Biochemist: A phenylalanine sits amid a stretch of greasy helical side chains on our target, a TM2 domain protein from Prevotella. Facing it is an 80-residue minibinder with three helices.

The target is: MDAQSIDQLMMLNGNKLPMEALQEVRNMLEGMDAQTARIRFAVMKDPLIALILSIFAGTLGVDRIYVGDIGLGVLKLITCGGFFIWYLYDLFVIMDKAREKNYWLLKTGVDC

The starting binder is: EEEFKKFFKIHQKIKVILGKIIIKKYGEDEEYKDLIEIVKKIVEIMKKVLESDDPEEQIKVDIKAVIIILLYEEKKKEKQ

Computed backbone of the complex, before any changes:
């Protein structure tokens, strides 16, 4: 992709990726065709929506399912949010988990 | 069973508090304007159901909140 297209995608979507990975992502986009890059960015999950789901429906495991951790989401539901403790833990980590999943989607092309 | 109701009620109060914090943090962000309006509606519905002290109604509101949030995301992705 050309540098202008890379700058646009990173400006619009950089908050959806781990901050420590931003330079690596830019390097990956240089070797990636525009259609593949646009598709991968279009299916990324929003870290704020993941947090909002954790707040209101975290004990149902919906936050974990949203970010692609379906097995952990089901386990979280069965345990009622891990007796509330898992619910509280995810409030602090779910946004970064969403960013991590977005990074691996971009790197590998495997949809979470 | 009576301890479970106490924990459940505390959890619902925490949801309202955290929802208000999100509204305050992102309330002036133009990018999230529509999302924050949805969060405001969910918080108001949860406050009303919390006063009813009916766990079944509270669970129904939780499910409704998930549906509303996911529909918002679907609409946002279609626009982009």
């Amino acid at each position: 992709m050309d540098a202008q297209s890379i700058d646009q995608l990173m400006m619009l979507n950089g908050n959806k990726l781990p901050m420590e990975a931003l330079q690596e992502v830019r390097n990956m986009l240089e070797g990636m065709d525009a259609q593949t890059a646009r598709i991968r960015f279009a299916v990324m999950k929003d870290p704020l929506i993941a947090l909002i789901l954790s707040i209101f429906a975290g004990t149902l495991g919906v936050d974990r399912i949203y970010v692609g951790d379906i097995g952990l989401g089901v386990l979280k539901l069965i345990t009622c949010g891990g007796f509330f403790i898992w619910y509280l833990y995810d409030l602090f980590v779910i946004m970064d988990k969403a960013r991590e999943k977005n990074y691996w989607l971009l790197k590998t092309g495997v949809d979470c | 069973e009576e301890e479970f109701k106490k924990f459940f009620k505390i959890h619902q109060k925490i949801k309202v508090i955290l929802g208000k914090i999100i509204i305050k943090k992102y309330g002036e962000d133009e990018e999230y304007k529509d999302l924050i309006e949805i969060v405001k509606k969910i918080v108001e519905i949860m406050k009303k159901v919390l006063e009813s002290d009916d766990p079944e109604e509270q669970i129904k509101v939780d499910i409704k909140a998930v549906i509303i949030i996911l529909l918002y995301e679907e609409k946002k992705k279609e626009k982009q």

How do they meet?

Structural biologist: That phenylalanine is target F56, and binder K15, V39, I42, V43 and M46 gather around it. The binder's first helix also reaches target F84 and Y87, while its third lies along target I49, L53 and Y66. All the structures and binding outcomes here are predicted rather than measured.

Biochemist: What does G19A do in the binder's first helix?

Structural biologist: Predicted affinity increases. Glycine only grazes target I55 and F56, whereas alanine sets a methyl group against the F56 ring. Binder A65 also meets that ring as V43 leaves it, and binder F7 and K15 pick up target F84 and I55, respectively. The added packing and alanine's preference for helices may both contribute. G19A is kept.

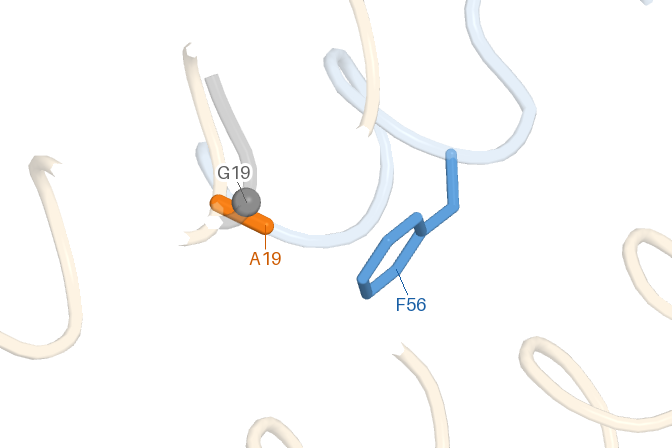
G19A beside target F56, with the old side chain in gray, the new one in orange and the target in blue. These views use one predicted model apiece and draw its polar contacts as dashes; the text counts only contacts that most of the models share.

Biochemist: And E73D, in the third helix?

Structural biologist: Predicted affinity is essentially unchanged. Like glutamate, aspartate rests against target I49 and Y66 and hydrogen-bonds to that tyrosine. The shorter acid seems able to do the same job, and the best design so far retains E73.

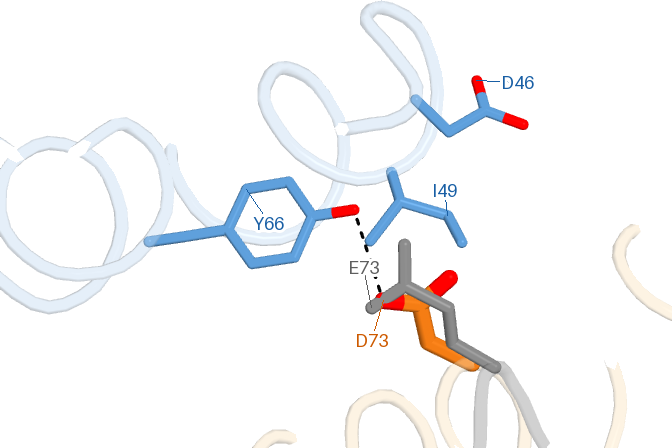
E73D with target D46, I49 and Y66.

Biochemist: What about L35M, in the second helix?

Structural biologist: That change is expected to hurt. Leucine lies against target L48 and I52, and methionine keeps both while also reaching I49. Touching more need not mean fitting better: branched leucine may suit this patch more than a flexible chain does. L35 stays.

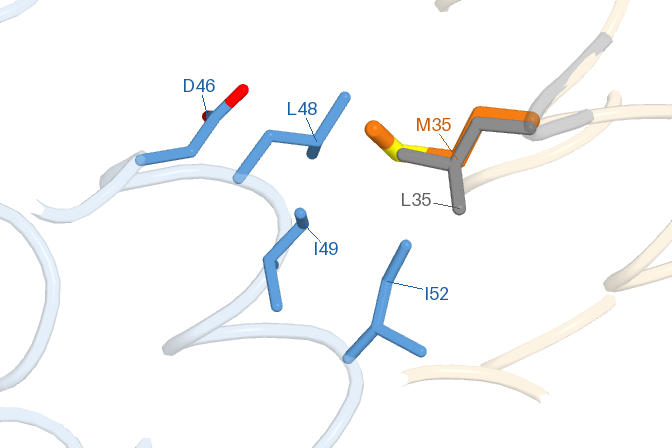
L35M with target D46, L48, I49 and I52.

Biochemist: How does Q80L fare, at the binder's C-terminus?

Structural biologist: Predicted affinity falls, so Q80 remains. Neither side chain has a lasting contact with the target, and the contacts leave this loss unexplained.

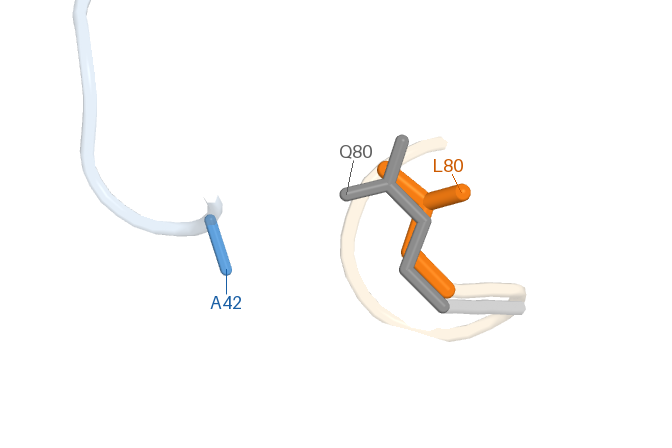
Q80L with target A42.

Biochemist: What happens with K13E+D54N+I68A?

Structural biologist: The predicted effect is neutral. The mutant reverses a charge in the first helix, removes one in a loop and trims a side chain in the third helix, but none of these positions engages the target before or after. Some packing shifts elsewhere, with binder I22 gaining target L48 and binder L70 losing target Y66. These changes are not kept.

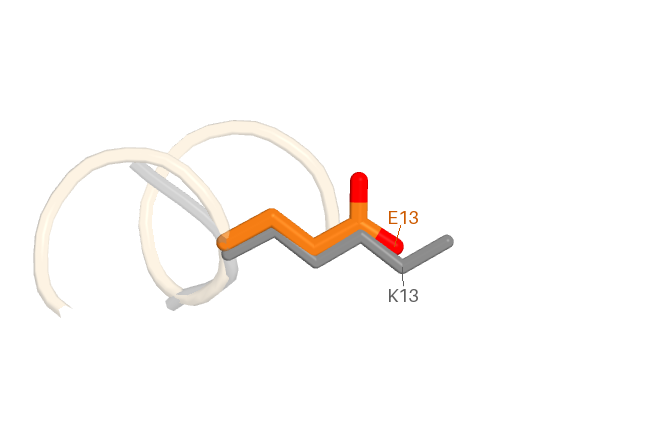
K13E, with no target residue near enough to draw.

Biochemist: And L18M+I22L+E73M, across the first and third helices?

Structural biologist: Together they are predicted to diminish binding. Binder M18 holds target I55 but loses the L91 contact that leucine makes. Position 22 keeps target L51 while trading I55 for L48 and I52. Binder M73 still touches target I49 and Y66, but lacks glutamate's hydrogen bond. Any of these could outweigh a new salt bridge between binder K76 and target D46, and the mutant is set aside.

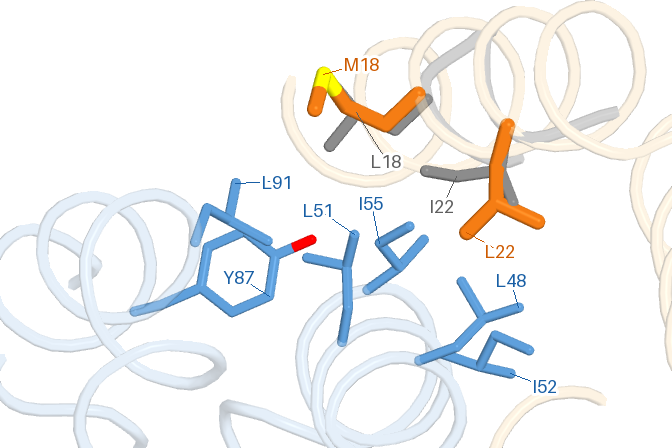
I22L and L18M with target L48, L51, I52, I55, Y87 and L91.

Biochemist: What does I45K do in the second helix?

Structural biologist: Predicted affinity holds level. Neither isoleucine nor lysine settles against the target, which probably explains why a charge is tolerated right beside binder M46. The best design so far keeps I45.

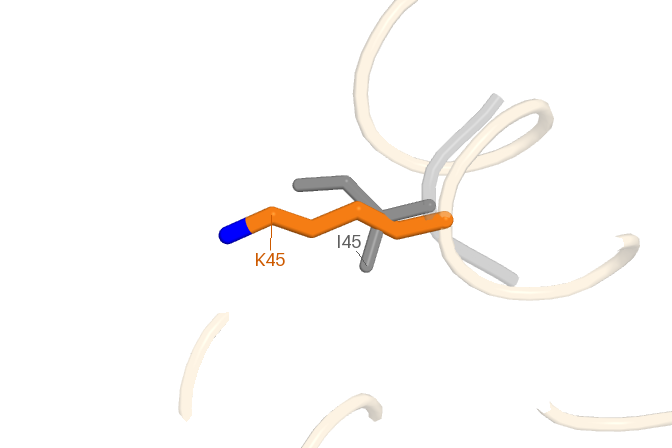
I45K, with no target residue within drawing range.

Biochemist: And the same swap in the first helix, I17K?

Structural biologist: It is expected neither to help nor to hurt, and is not adopted. Its binder neighbor L18 is in the interface, but position 17 makes no sustained target contact with either side chain. Adjacent residues in a helix point about a hundred degrees apart, so they can have very different roles.

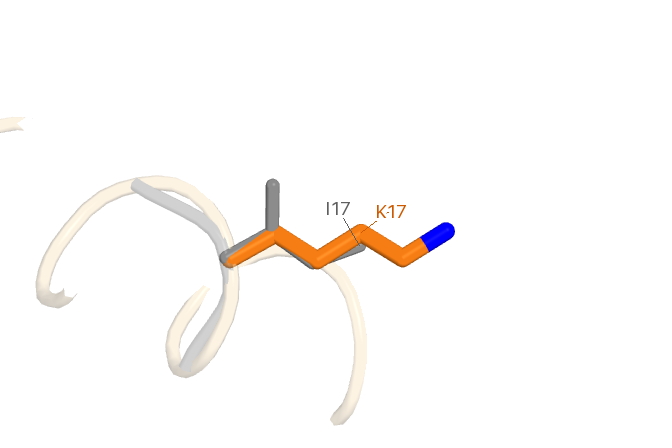
I17K, with no target residue close enough to appear.

Biochemist: What comes of E31Y+I69G+K77E?

Structural biologist: Predicted affinity falls sharply, and the mutant is dropped. It has no reliable modelled placement on the target, so only the old contacts offer clues. Binder E31, in a loop, skims target L12 and N15, and binder K77 skims target A42, V43 and M44. Binder I69, in the third helix, nestles against target I52, L53 and F56. Glycine would remove that packing and could loosen the helix, making it my main suspect, though it is never tried alone.

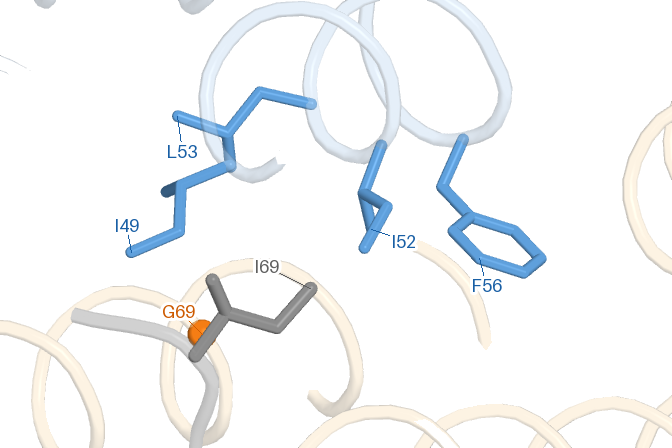
I69G with target I49, I52, L53 and F56.

Biochemist: How about F7M+A19G+V39M, in the first two helices?

Structural biologist: Predicted affinity stays about the same. The methionines inherit the old contacts, with target F84 at position 7 and target I52 and F56 at position 39. Returning to glycine gives up close packing against target F56, while binder F4 gains target C80 and F84, and binder F8 also meets F84. Those gains may offset the missing methyl, but the effects cannot be separated. The best design so far keeps F7, A19 and V39.

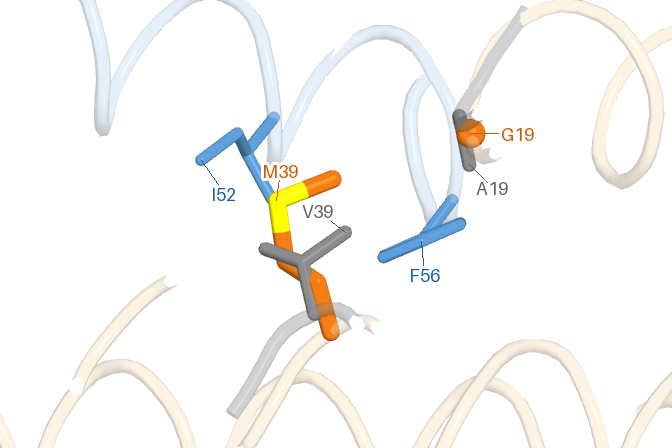
V39M and A19G with target I52 and F56.

Biochemist: What does V66L do in the third helix?

Structural biologist: The predicted effect is negative. Valine fits against target L53 and V62, while leucine keeps V62 and exchanges L53 for A57. Nearby, binder A65 loses target F56 and binder L70 loses target Y66. The longer side chain may nudge this helix out of its seat, and V66 stays.

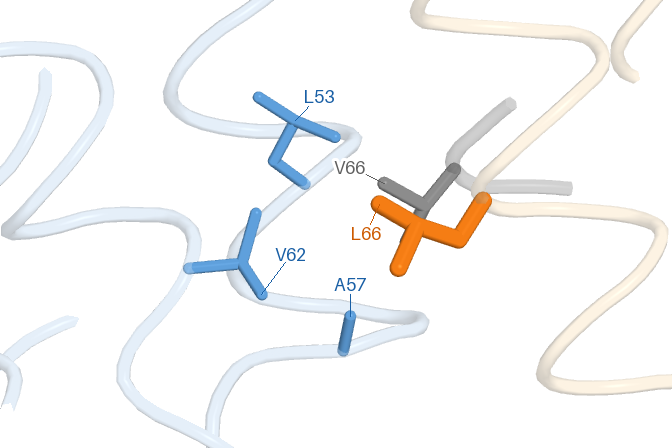
V66L with target L53, A57 and V62.

Biochemist: And I14F+K15I+D62N, in the first and third helices?

Structural biologist: This mutant is predicted to boost binding. Binder I14 touches target F84, whereas F14 lies against target Y87 and L88. Binder I15 preserves lysine's packing with target I55 and F56 but gives up its hydrogen bond to the F56 backbone. Binder N62 now bonds to that backbone, where aspartate hardly reached the residue, and binder I69 loses its F56 contact.

Plausibly, removing charges suits this greasy patch, while asparagine's amide keeps the backbone satisfied. No single change can take the credit, and all three carry forward.

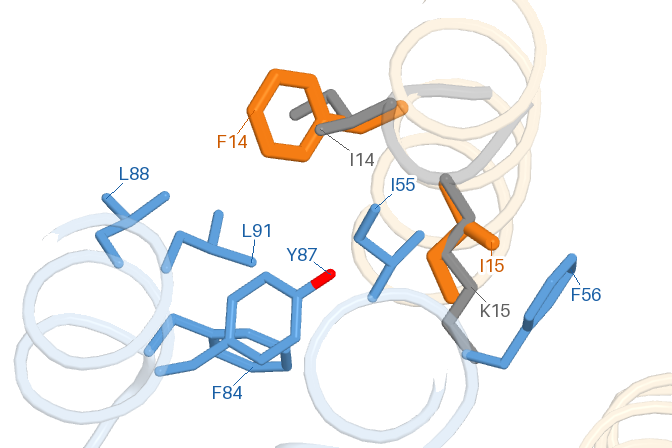
K15I and I14F with target I55, F56, F84, Y87, L88 and L91.

Biochemist: What about E1S, at the binder's N-terminus?

Structural biologist: Predicted affinity rises, and S1 joins the best design so far. Neither glutamate nor serine stays in touch with the target, so the contacts offer no explanation.

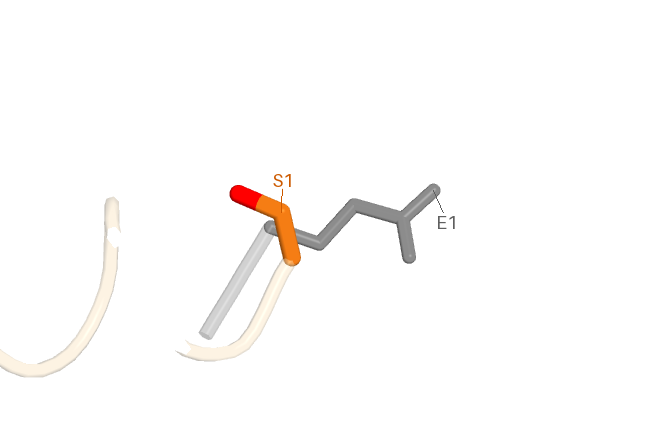
E1S, with no target residue near enough to show.

Biochemist: How does I59F fare in the third helix?

Structural biologist: There is little predicted difference. Isoleucine only brushes target L60 and phenylalanine packs against it, but binder M46 loses target F56. The gain and loss may cancel, and I59 is retained.

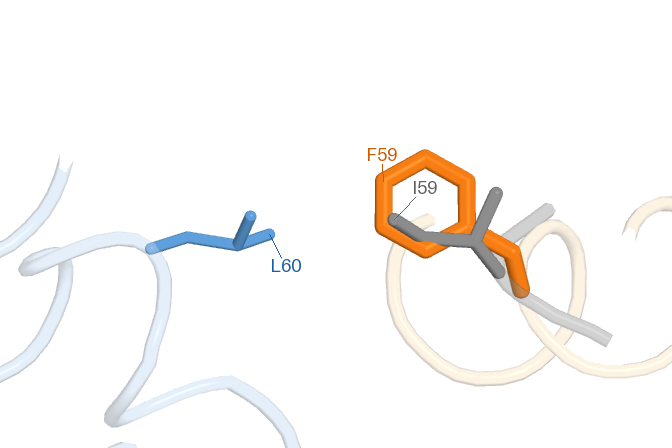
I59F with target L60.

Biochemist: What happens with I15W+L70V+E73F?

Structural biologist: The predicted effect is strongly negative, and no dependable bound arrangement emerges. Beforehand, binder I15 sits against target I55 and F56, binder L70 touches target Y66, and binder E73 hydrogen-bonds to that tyrosine. Tryptophan may be too bulky, valine may fall short, and phenylalanine cannot make the hydrogen bond. Which matters most is unclear, and none is kept.

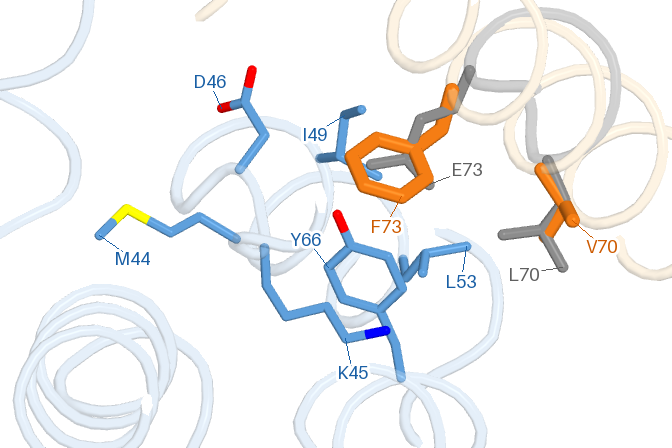
E73F and L70V with target M44, K45, D46, I49, L53 and Y66.

Biochemist: And L18Y+Y26L+I42F, in the first two helices?

Structural biologist: Predicted affinity decreases steeply. Binder positions 26 and 42 keep their respective target partners, L48 and F56. Binder Y18 retains target I55 and L91 and adds Y87, but binder F14 loses target Y87 and L88, and binder M46 loses target F56. The new rings may be crowding out neighbors that already fit, although the smaller side chain at 26 could also matter. The mutant is discarded.

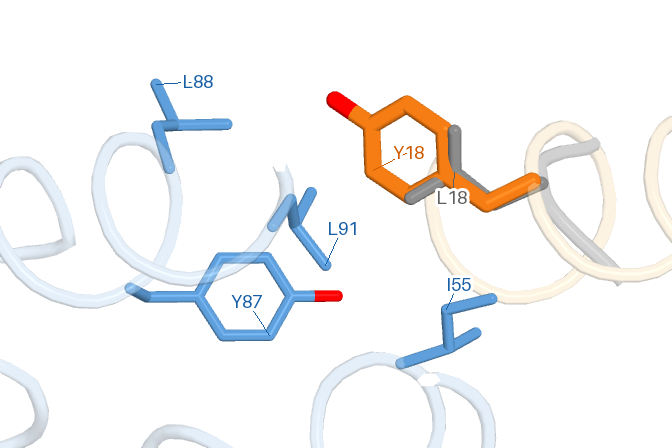
L18Y with target I55, Y87, L88 and L91.

Biochemist: What does Y32V do, in the loop after the first helix?

Structural biologist: Predicted affinity hardly moves. Tyrosine leans on target L48 and hydrogen-bonds to target N15, while valine keeps only the L48 contact. That suggests the hydrogen bond is dispensable, though Y32 stays.

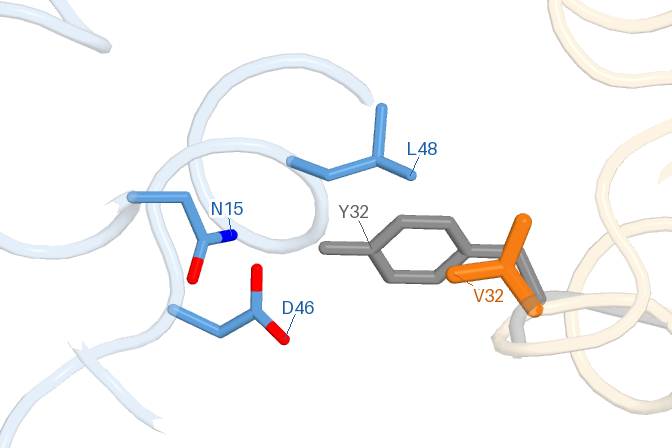
Y32V with target N15, D46 and L48.

Biochemist: How about L18D+I63M+V66K, in the first and third helices?

Structural biologist: That combination is expected to hurt badly. Binder D18 keeps target I55 but loses L91, position 63 loses its faint touch on target L60, and binder K66 keeps target V62 while exchanging L53 for A57. Binder F14 also comes off target Y87 and L88, and binder N62 loses its backbone hydrogen bond. Placing charges against hydrophobic surface is a likely cause, since they must shed water without finding an opposite charge. None of these changes carries forward.

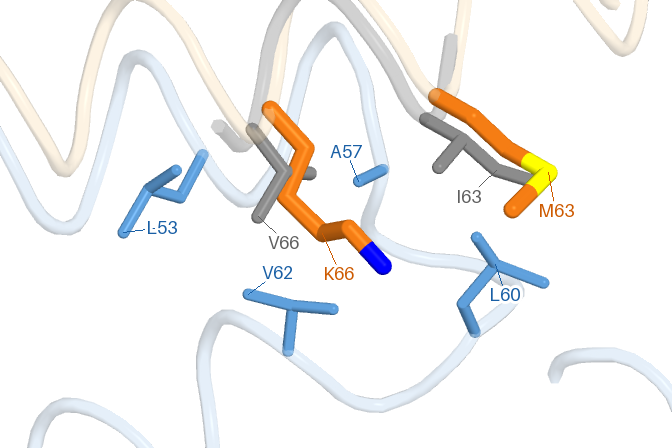
V66K and I63M with target L53, A57, L60 and V62.

Biochemist: And Y32H, back in the loop?

Structural biologist: The predicted effect is about neutral, so tyrosine remains. Histidine still rests on target L48, but hydrogen-bonds to target D46 instead of N15. Tyrosine, valine and histidine fare alike and all touch L48, which suggests that the polar partner matters little here.

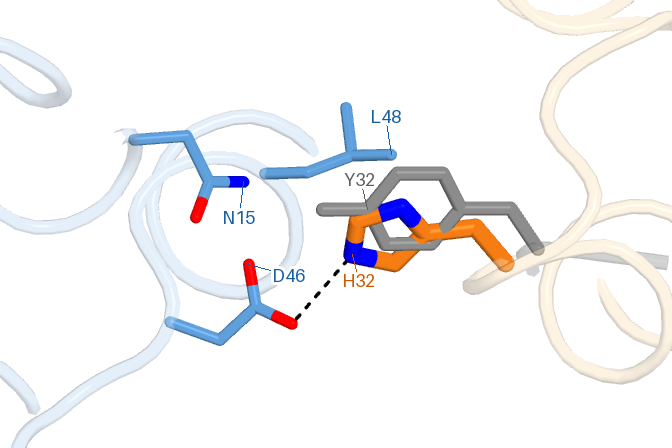
Y32H with target N15, D46 and L48.

Biochemist: Which design comes out best overall?

Structural biologist: The one carrying E1S+I14F+K15I+G19A+D62N. It is predicted to bind far better than the starting binder, and its interface is modelled with confidence.

Its sequence is: SEEFKKFFKIHQKFIVILAKIIIKKYGEDEEYKDLIEIVKKIVEIMKKVLESDDPEEQIKVNIKAVIIILLYEEKKKEKQ

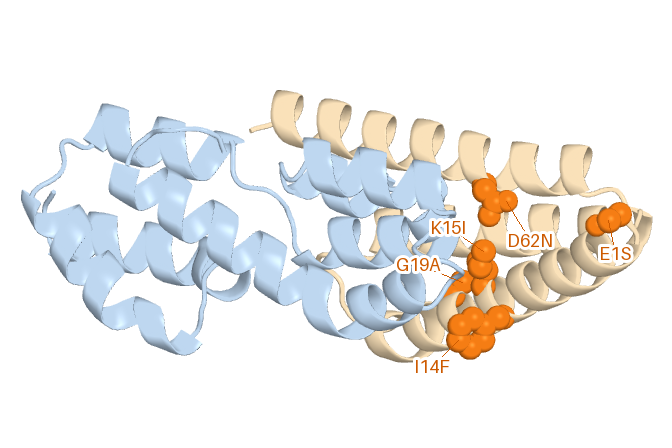
The whole final complex, with the target in pale blue, the binder in pale orange and the side chains that differ from the start as orange spheres.

Biochemist: So what does this target want from a binder?

Structural biologist: The predictions favor a close-fitting, mostly nonpolar cradle for target F56. Binder I15, A19, V39, I42, M46 and A65 supply it, with a neutral amide at 62 bonding to the target backbone. On one side, aromatic binder residues F7, H11 and F14 cover target F84, Y87 and L88, while aliphatic L18 and I22 cover target L51, I55 and L91. On the other, branched binder residues L35, V66 and I69 fit target L48, I52, L53 and V62. Target Y66 is met by binder L70 and an acid at 73, where either length serves.

They disfavor longer side chains at binder positions 35 and 66. With less certainty, because the changes come in groups, they also argue against replacing L18, putting charge at 18 or 66, stripping 69 to glycine, adding large rings at 15 or 42, and making 73 nonpolar. Binder positions 17, 32, 45 and 59 appear more forgiving. Throughout the interface, the predictions favor side chains that fit alongside their neighbors over ones that simply reach more of the target.